# Nanobody variants against a DUF1840 protein

The target is a DUF1840 domain-containing protein from Pseudomonadota.

Target sequence: MIITFKSRATADTIMFGDVAKDLLSLMGKAFEPRGIITLEQLPDAIARLREAAERSRAAQRGQPEPDDVDPARAPVPVSLAQRAVPLIEQLERSLRASQPVIWES

Starting nanobody, numbered sequentially along the chain: EVQLQASGGGFVQPGGSLRLSCAASGATASSYDSGWFRQAPGKEREFVSAIGGGGGGGHYYADSVKGRFTISRDNSKNTVYLQMNSLRAEDTATYYCAWVRVFGSTGPYAYWGQGTQVTVSS

In silico complex, binder last:
């Protein structure tokens, strides 16, 4: 499925359901077709995603150079940290604007 | 602006094979998660397969197609492929590709191709 995260404070953030499932789990949310991250939950959700993103960046230090340097080396997959960036930004803007974030399929 | 062209559908007998293509313009394939959905008449659209951005990105499959379908990407052609083997009547549907941006700021970053029809019938 495709999951859309919505906030009155931001444009939508859209991702495949498998990606969304991993990010929702990190925020302590069950993977469901529809749900809410309340204003009260936003600070913890942001903190959890940032911590996971930092772990992902730390694990990627020492990875091979991008594929355009050596065709025999495949480029690294898009990391969890990179996938989380748009959602973290949406959550942070929503917190500052006192708006919840919902998701739906 | 990203535009997607899906192709490769057709009529095939059960047990046959088809290869779907989703070619993009205005995008770099490695910056997107890309995938396939299908919709049969009277049914809800369902997920089929996805491939993660970057080289060697993750491969995802719906349980109903695991072992029969293979998703792949050719970054030099900005094209994602779905190789469909051992086709069954239940695979009959309109197949849609979708590309979802994985980097950058918030915004509407999902793009859909027009569907391509796959019909599996004797």
């Amino acid at each position: 499925m495709i999951i859309t995260f919505k906030s009155r404070a931001t444009a939508d953030t859209i991702m495949f359901g498998d990606v969304a499932k991993d990010l929702l789990s990190l925020m302590g949310k069950a993977f469901e077709p529809r749900g809410i991250i309340t204003l009260e939950q936003l600070p913890d959700a942001i903190a959890r995603l940032r911590e996971a993103a930092e772990r992902s960046r730390a694990a990627q230090r020492g990875q091979p150079e991008p594929d355009d340097v050596d065709p025999a080396r495949a480029p690294v997959p898009v990391s969890l940290a990179q996938r989380a960036v748009p959602l973290i930004e949406q959550l942070e803007r929503s917190l500052r604007a006192s708006q919840p974030v919902i998701w739906e399929s | 602006e990203v535009q997607l062209q899906a192709s490769g559908g057709g009529f095939v007998q059960p047990g046959g094979s088809l290869r779907l293509s989703c070619a993009a313009s205005g995008a770099t394939a490695s910056s997107y998660d890309s995938g396939w959905f299908r919709q049969a008449p009277g049914k809800e659209r369902e997920f089929v397969s996805a491939i993660g951005g970057g080289g060697g990105g993750g491969h995802y499959y719906a349980d109903s197609v695991k072992g029969r379908f293979t998703i792949s990407r050719d970054n030099s052609k900005n094209t994602v492929y779905l190789q469909m083997n051992s086709l069954r009547a239940e695979d009959t549907a309109t197949y849609y590709c979708a590309w979802v941006r994985v980097f950058g700021s918030t915004g509407p970053y999902a793009y859909w191709g027009q569907g391509t029809q796959v019909t599996v019938s004797s």

All structures and binding outcomes here are computational predictions, not measurements.

## 1. D33L and G35P

What happens when the nanobody's CDR1 takes D33L and G35P? The predicted effect is negative, so the starting sequence remains the working design. Asp33 normally rests against the target's Phe16 and forms a salt bridge with its Arg83, while Gly35 has no consistent contact. The variant cannot be placed reliably on the target. Leucine removes the charge and proline constrains the backbone, and either could be responsible.

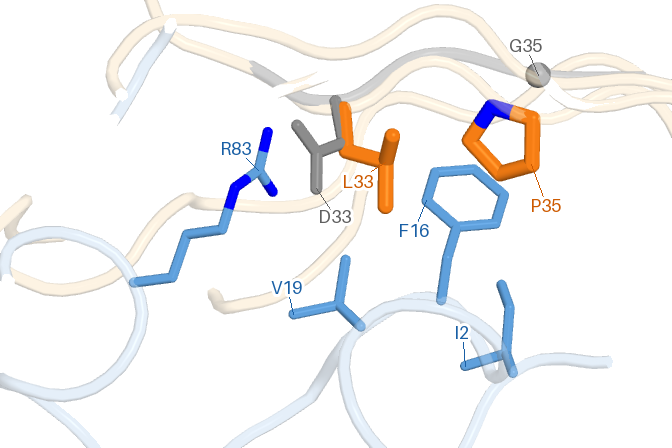
D33L and G35P laid onto the earlier pose, with old side chains gray, new ones orange, and target residues Ile2, Phe16, Val19 and Arg83 blue. Only one of the repeated predictions is pictured each time, with dashes for its possible hydrogen bonds; the text goes by what most predictions agree on, which may be fewer bonds.

## 2. A110P

How does CDR3 respond to A110P? The predicted effect is neutral, and Ala110 stays. Neither alanine nor proline makes steady contact with the target here, which may be why this pose tolerates the more rigid residue.

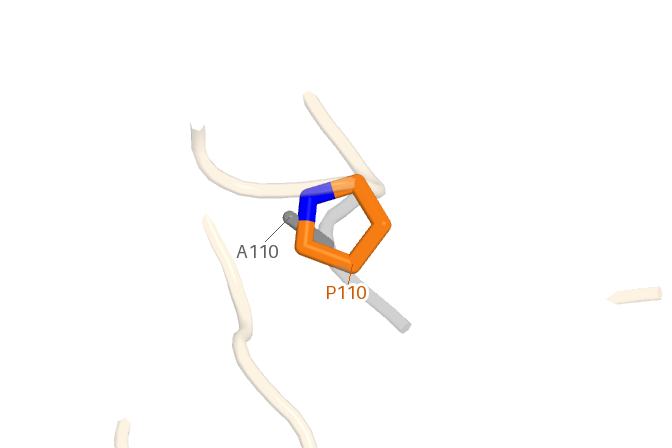
A110P, with the old binder laid onto the new pose and no target residue near enough to draw.

## 3. R101P and P108G

What if CDR3 acquires one proline and gives up another, through R101P and P108G? This is a predicted gain, and the variant becomes the working design. Position 101 makes no steady contact before or after, but Gly108 now grazes the target's Asp12 and Ile14, which Pro108 did not, and the pose shifts. Moving the rigid point of the loop may help it approach the target, though the two mutations cannot be separated.

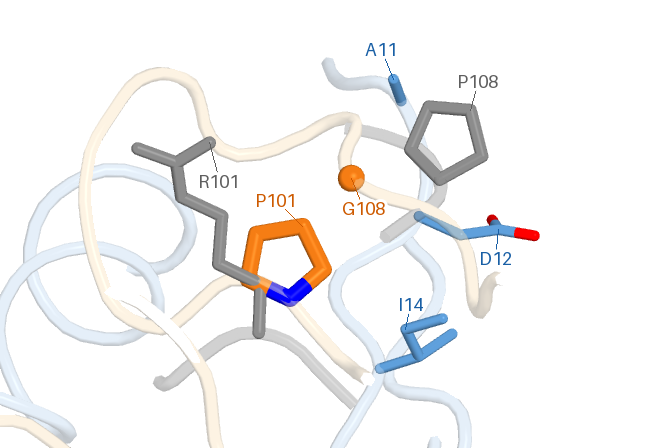
R101P and P108G, shown with target residues Ala11, Asp12 and Ile14.

## 4. S34I and V100I

What do isoleucines do in CDR1 and CDR3, as S34I and V100I? They bring a predicted loss and are dropped. In the working design, Ser34 just brushes the target's Phe16, and Val100 lies against Ile14 and Phe16 on a target strand. The variant has no dependable pose. Isoleucine is hydrophobic like that patch, but its branched bulk may fit poorly at one site or both.

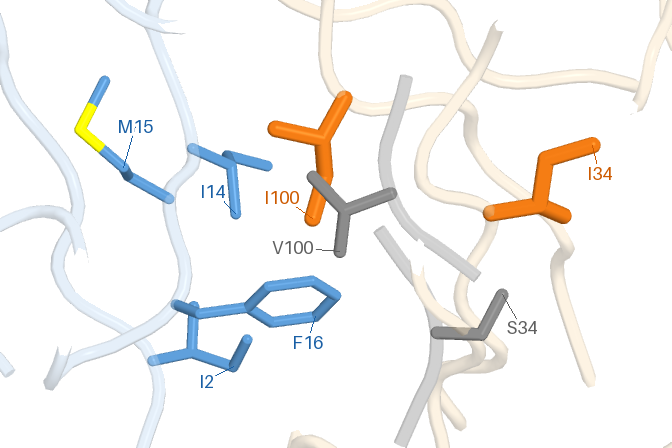
S34I and V100I beside target residues Ile2, Ile14, Met15 and Phe16.

## 5. G104Q

What comes of giving CDR3 another side chain with G104Q? The predicted effect is positive, and Gln104 enters the working design. Gly104 only skimmed the target's Pro86 and Glu89. Glutamine packs against Thr13, Ile14 and Pro86 and hydrogen-bonds to the Ile14 backbone, while the binder's Gly108 gains a backbone-to-backbone hydrogen bond with the target's Asp12. A long side chain ending in an amide seems well suited to reaching this strand's backbone.

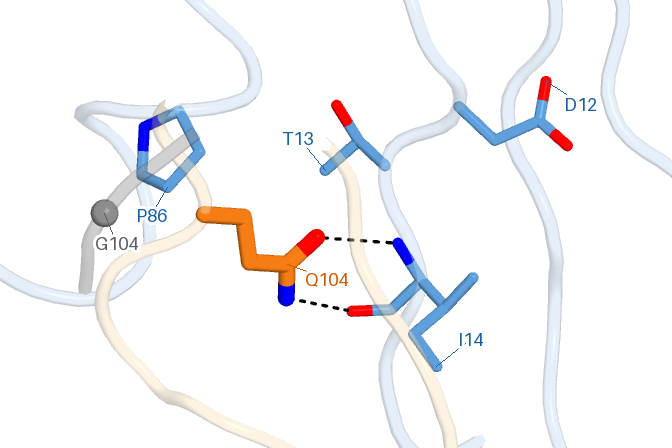
G104Q with target residues Asp12, Thr13, Ile14 and Pro86, the old binder laid onto the new pose.

## 6. A110P

How does A110P fare in the current CDR3? This time it is a predicted loss, and alanine is retained. Ala110 now lightly touches the target's Ile2 and Ile14, whereas proline has no steady contact. The pose shifts. The binder's Ser30 and Gly55 pick up the target's Pro75, and its Phe47 meets Ile2, but framework Phe37 loses Met1, Ile2 and Phe16. That hydrophobic packing probably outweighs the new contacts. A mutation tolerated in one background can be costly in another.

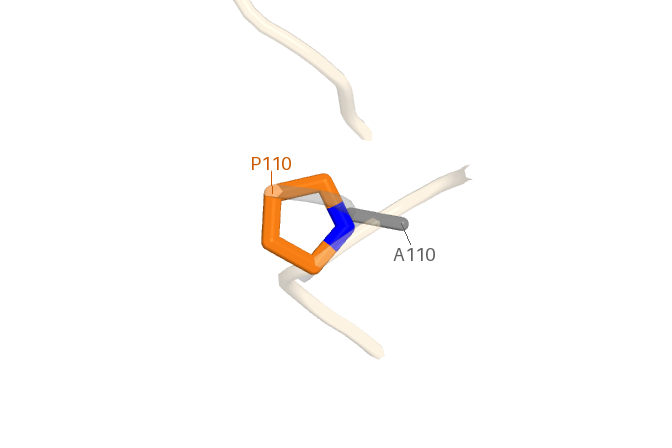
A110P, with the old binder laid onto the new pose and no target residue within drawing range.

## 7. G55S

What does a serine do in CDR2, as G55S? The prediction is essentially unchanged, so Gly55 remains. Glycine had no regular partner, while serine hydrogen-bonds to the backbone of the target's Ala74 and sits against Pro75. The contacts do not explain why these additions bring no benefit.

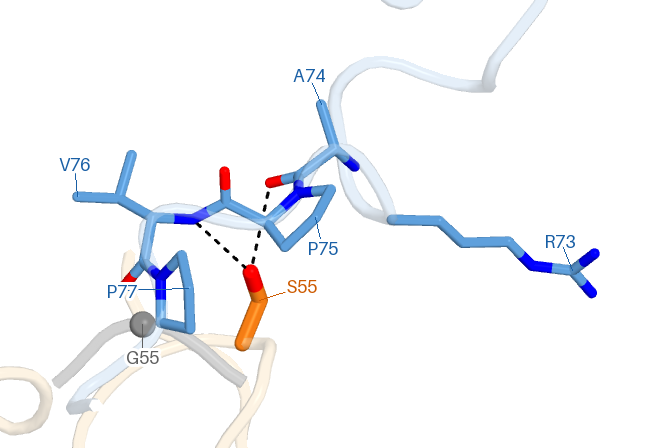
G55S near target residues Ala74, Pro75 and Val76, the old binder laid onto the new pose.

## 8. V102N, Q104G and G107P

How does CDR3 handle V102N, Q104G and G107P together? The result is a large predicted loss, and none is kept. Val102 had packed against the target's Gln82, Gln104 had engaged Thr13, Ile14 and Pro86, and Gly107 had grazed Ala11 and Asp12. No convincing pose remains. Removing the glutamine undoes an earlier gain, but the polar asparagine and the stiff proline may also contribute.

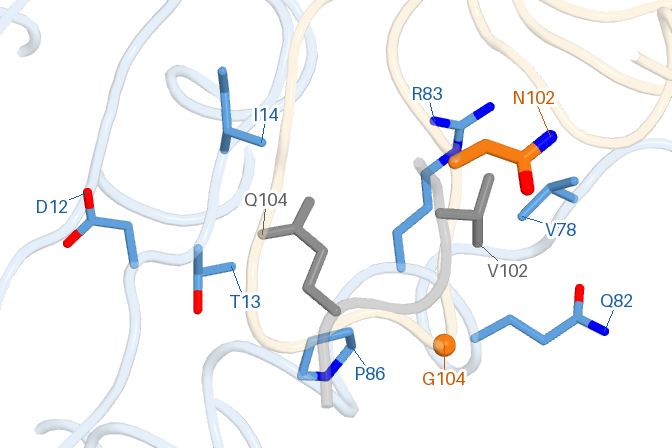
V102N and Q104G, with target residues including Thr13, Ile14, Gln82 and Pro86.

## 9. Y109T

What follows when Y109T replaces a CDR3 aromatic ring with a small polar group? There is no clear predicted gain or loss, and Tyr109 stays. Both residues make only glancing contact with the target's Ile14, although the binder's Gln104 loses its packing against Thr13. The ring apparently contributes little.

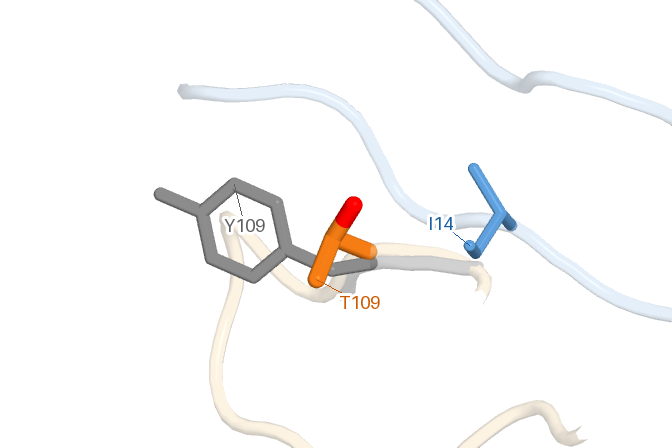
Y109T beside the target's Ile14, the old binder laid onto the new pose.

## 10. D33K

What does reversing a CDR1 charge with D33K do? The predicted effect is strongly negative, and the mutation is discarded. Aspartate lay against the target's Phe16 and paired with Arg83 on a helix. With lysine, the binder has no reliable pose. The likely reason is that a salt bridge gives way to repulsion between positive charges, perhaps worsened by the longer side chain.

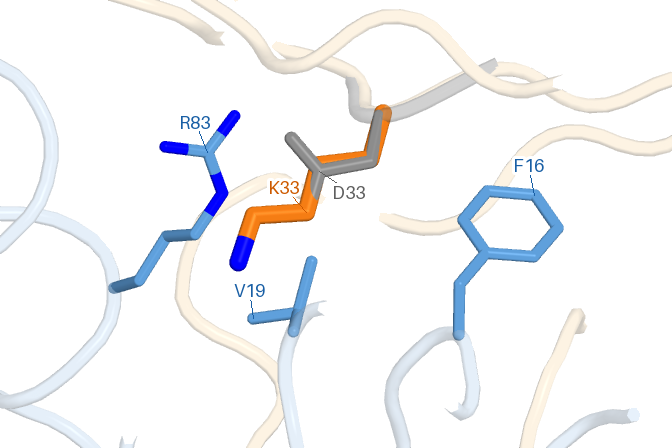
D33K laid onto the earlier pose, with target residues Phe16, Val19 and Arg83.

## 11. V100L

What about V100L, which lengthens a CDR3 side chain? It gives a predicted gain and joins the working design. Leucine keeps valine's contacts with the target's Ile14 and Phe16 and extends to Ile2 and Met15, apparently filling this hydrophobic patch more completely. Leucine branches farther from the backbone than isoleucine, which might explain the contrast with variant 4, although that variant also carried S34I.

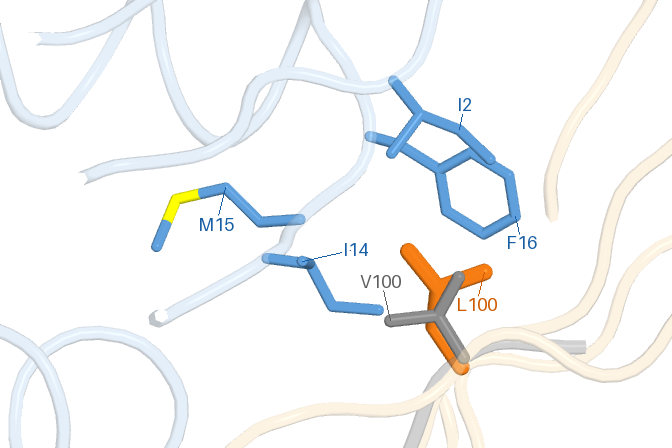
V100L among target residues Ile2, Ile14, Met15 and Phe16.

## 12. G52V, G54S and Y109K

What happens when G52V and G54S in CDR2 are combined with Y109K in CDR3? The predicted effect is strongly positive, and all three pass into the working design. The glycines at 52 and 54 had barely reached the target's Arg83 and Val78, respectively. Now Val52 packs against the target's Val19, and Ser54 hydrogen-bonds to Gln82 through both backbone and side chain. Lys109, like tyrosine, merely brushes Ile14.

The pose shifts as well. The binder's Asp33 adds packing against Arg83, and framework Tyr60 gains a hydrogen bond to the target's Asp22. Gln104 trades its bond to the Ile14 backbone for one to Ala11, and Gly108 loses its bond to Asp12. A firmer hold on the target's helices plausibly explains the gain, but no single mutation can be credited.

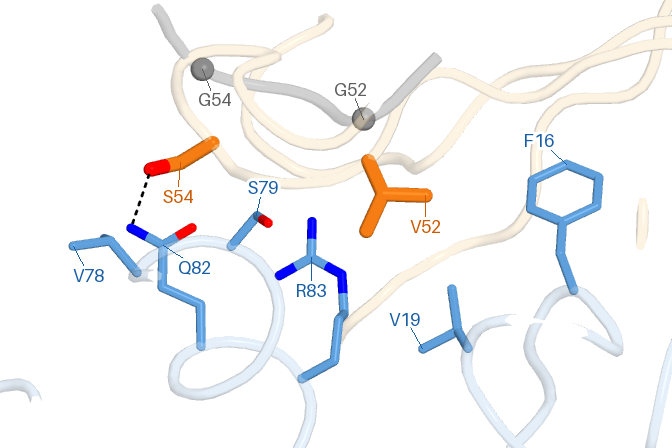
G52V and G54S, with target residues including Val19, Val78, Gln82 and Arg83.

## 13. S34G

What if S34G removes a side chain from CDR1? The predicted effect is negligible, and Ser34 is kept. Serine and glycine both just graze the target's Phe16, and the binder's Val52 gains packing against Arg83 to no evident advantage. The serine hydroxyl seems dispensable.

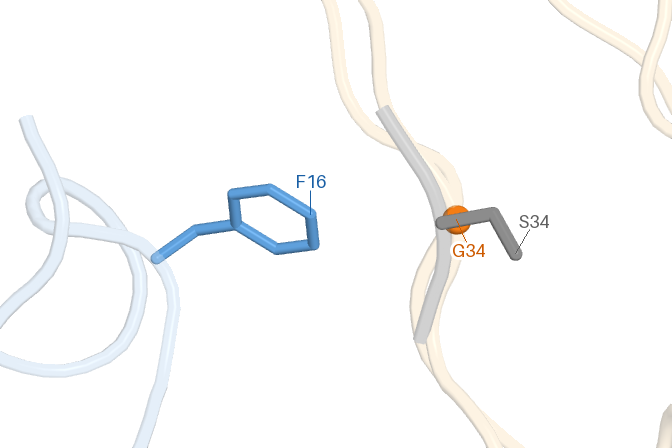
S34G next to the target's Phe16.

## 14. D33G

And what if D33G does the same one position earlier? That produces a large predicted loss, so Asp33 stays. Glycine can supply neither the packing against the target's Phe16 and Arg83 nor the salt bridge, and no trustworthy pose emerges. Since glycine is uncharged, repulsion is not needed to disrupt this site; the aspartate itself appears to anchor the interface.

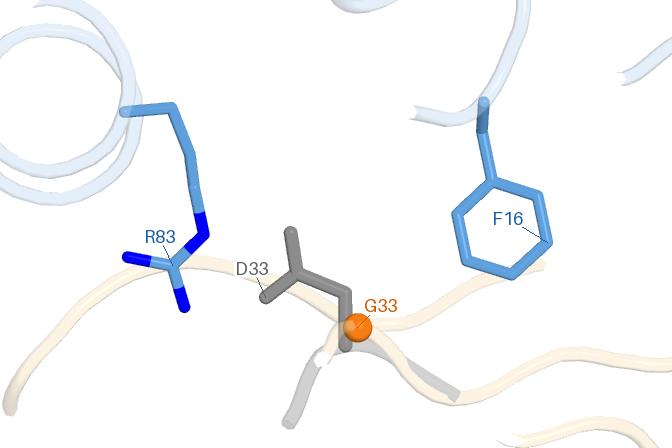
D33G laid onto the earlier pose, with target residues Phe16 and Arg83.

## 15. L100V

With CDR2 altered, what does returning to valine through L100V do? The predicted effect is negative, and leucine remains. Valine still meets the target's Ile14 and Phe16 but falls short of Ile2 and Met15. The binder's Gln104 and Gly108 recover their bonds to the Ile14 and Asp12 backbones, yet Ser54 loses its bonds to Gln82 and Tyr60 leaves Val19. Leucine is thus favored in both backgrounds, probably for its reach.

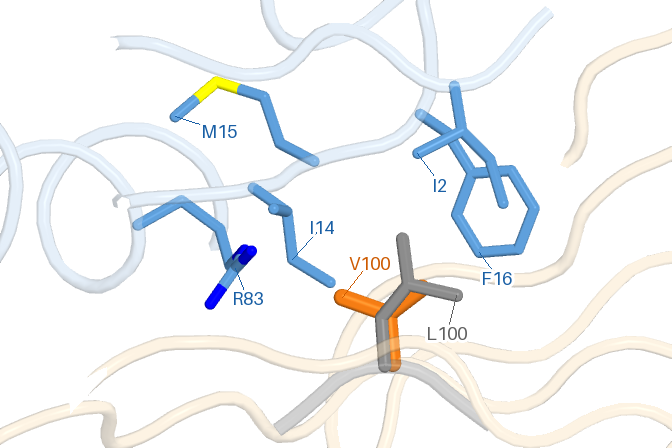
L100V with target residues Ile2, Ile14, Met15, Phe16 and Arg83.

## 16. D33Q

How does a neutral amide compare in CDR1, as D33Q? It is a predicted loss and is not carried forward. Unlike lysine or glycine, glutamine preserves a pose, packing against the target's Met15 and Phe16 and hydrogen-bonding to the Ile14 backbone. The binder's Val52 and Tyr60 pick up Arg83 as Val102 releases it, and Phe103 meets the target's Pro86. The salt bridge is gone, however, and these contacts apparently cannot replace it.

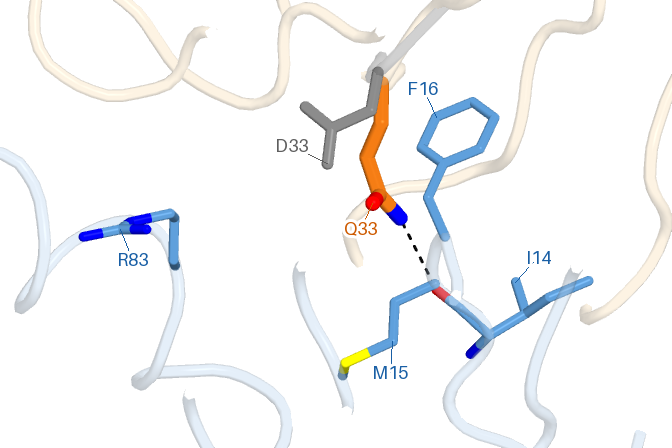
D33Q with target residues Ile14, Met15, Phe16 and Arg83.

## 17. G58Q, Q104I and K109F

What results from G58Q in CDR2 alongside Q104I and K109F in CDR3? The predicted loss is large, and the working design is unchanged. Gly58 and Lys109 had only skimmed the target's Ser79 and Ile14, respectively, while Gln104 packed against Ala11 and bonded to its backbone. The variant cannot be positioned with confidence. An isoleucine side chain cannot make that hydrogen bond, though added bulk at 58 or 109 could also be to blame.

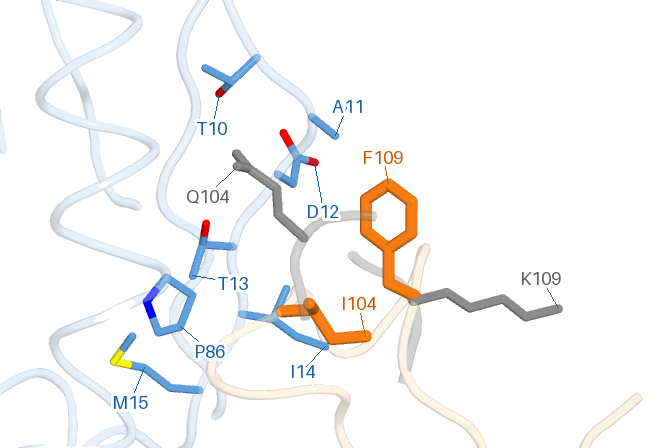
Q104I and K109F laid onto the earlier pose, with target residues including Ala11, Asp12 and Ile14.

## What the target asks of a binder

The best design carries G52V, G54S, V100L, R101P, G104Q, P108G and Y109K. It shows a large predicted gain over the start and has a confidently modelled interface.

Final sequence: EVQLQASGGGFVQPGGSLRLSCAASGATASSYDSGWFRQAPGKEREFVSAIVGSGGGGHYYADSVKGRFTISRDNSKNTVYLQMNSLRAEDTATYYCAWLPVFQSTGGKAYWGQGTQVTVSS

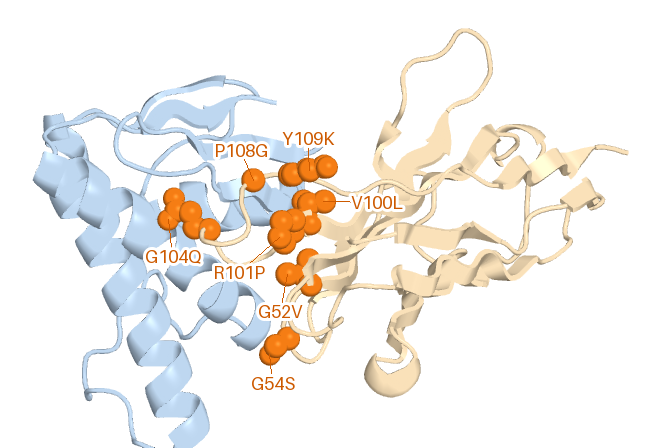
The whole final complex, with the target pale blue, the binder pale orange, and side chains that differ from the start as orange spheres.

The predictions favor hydrophobic cover for the target's Ile2, Ile14, Met15 and Phe16. Leucine at binder position 100 provides it better than valine, supported by Pro101 and Ala50 and by the framework aromatics Phe37, Phe47 and Trp112. Beside that patch, they favor aspartate at 33 to pair with the target's Arg83, against which Val102 also packs.

Around this core, the models favor glutamine at 104, whose amide can reach the target's backbone. Along the target's helices, Val52 covers Val19, Ser54 bonds to Gln82, and Tyr60 packs against Asp18 and Val19 while bonding to Asp22, although the mutations at 52 and 54 are supported only as a group with Y109K.

The predictions argue against removing or reversing the charge at 33, shortening Leu100, or placing proline at 110 in the remodelled CDR3. Extra contacts alone are a poor guide, since they can bring no predicted benefit and do not appear to make up for losing the salt bridge or the hydrophobic packing.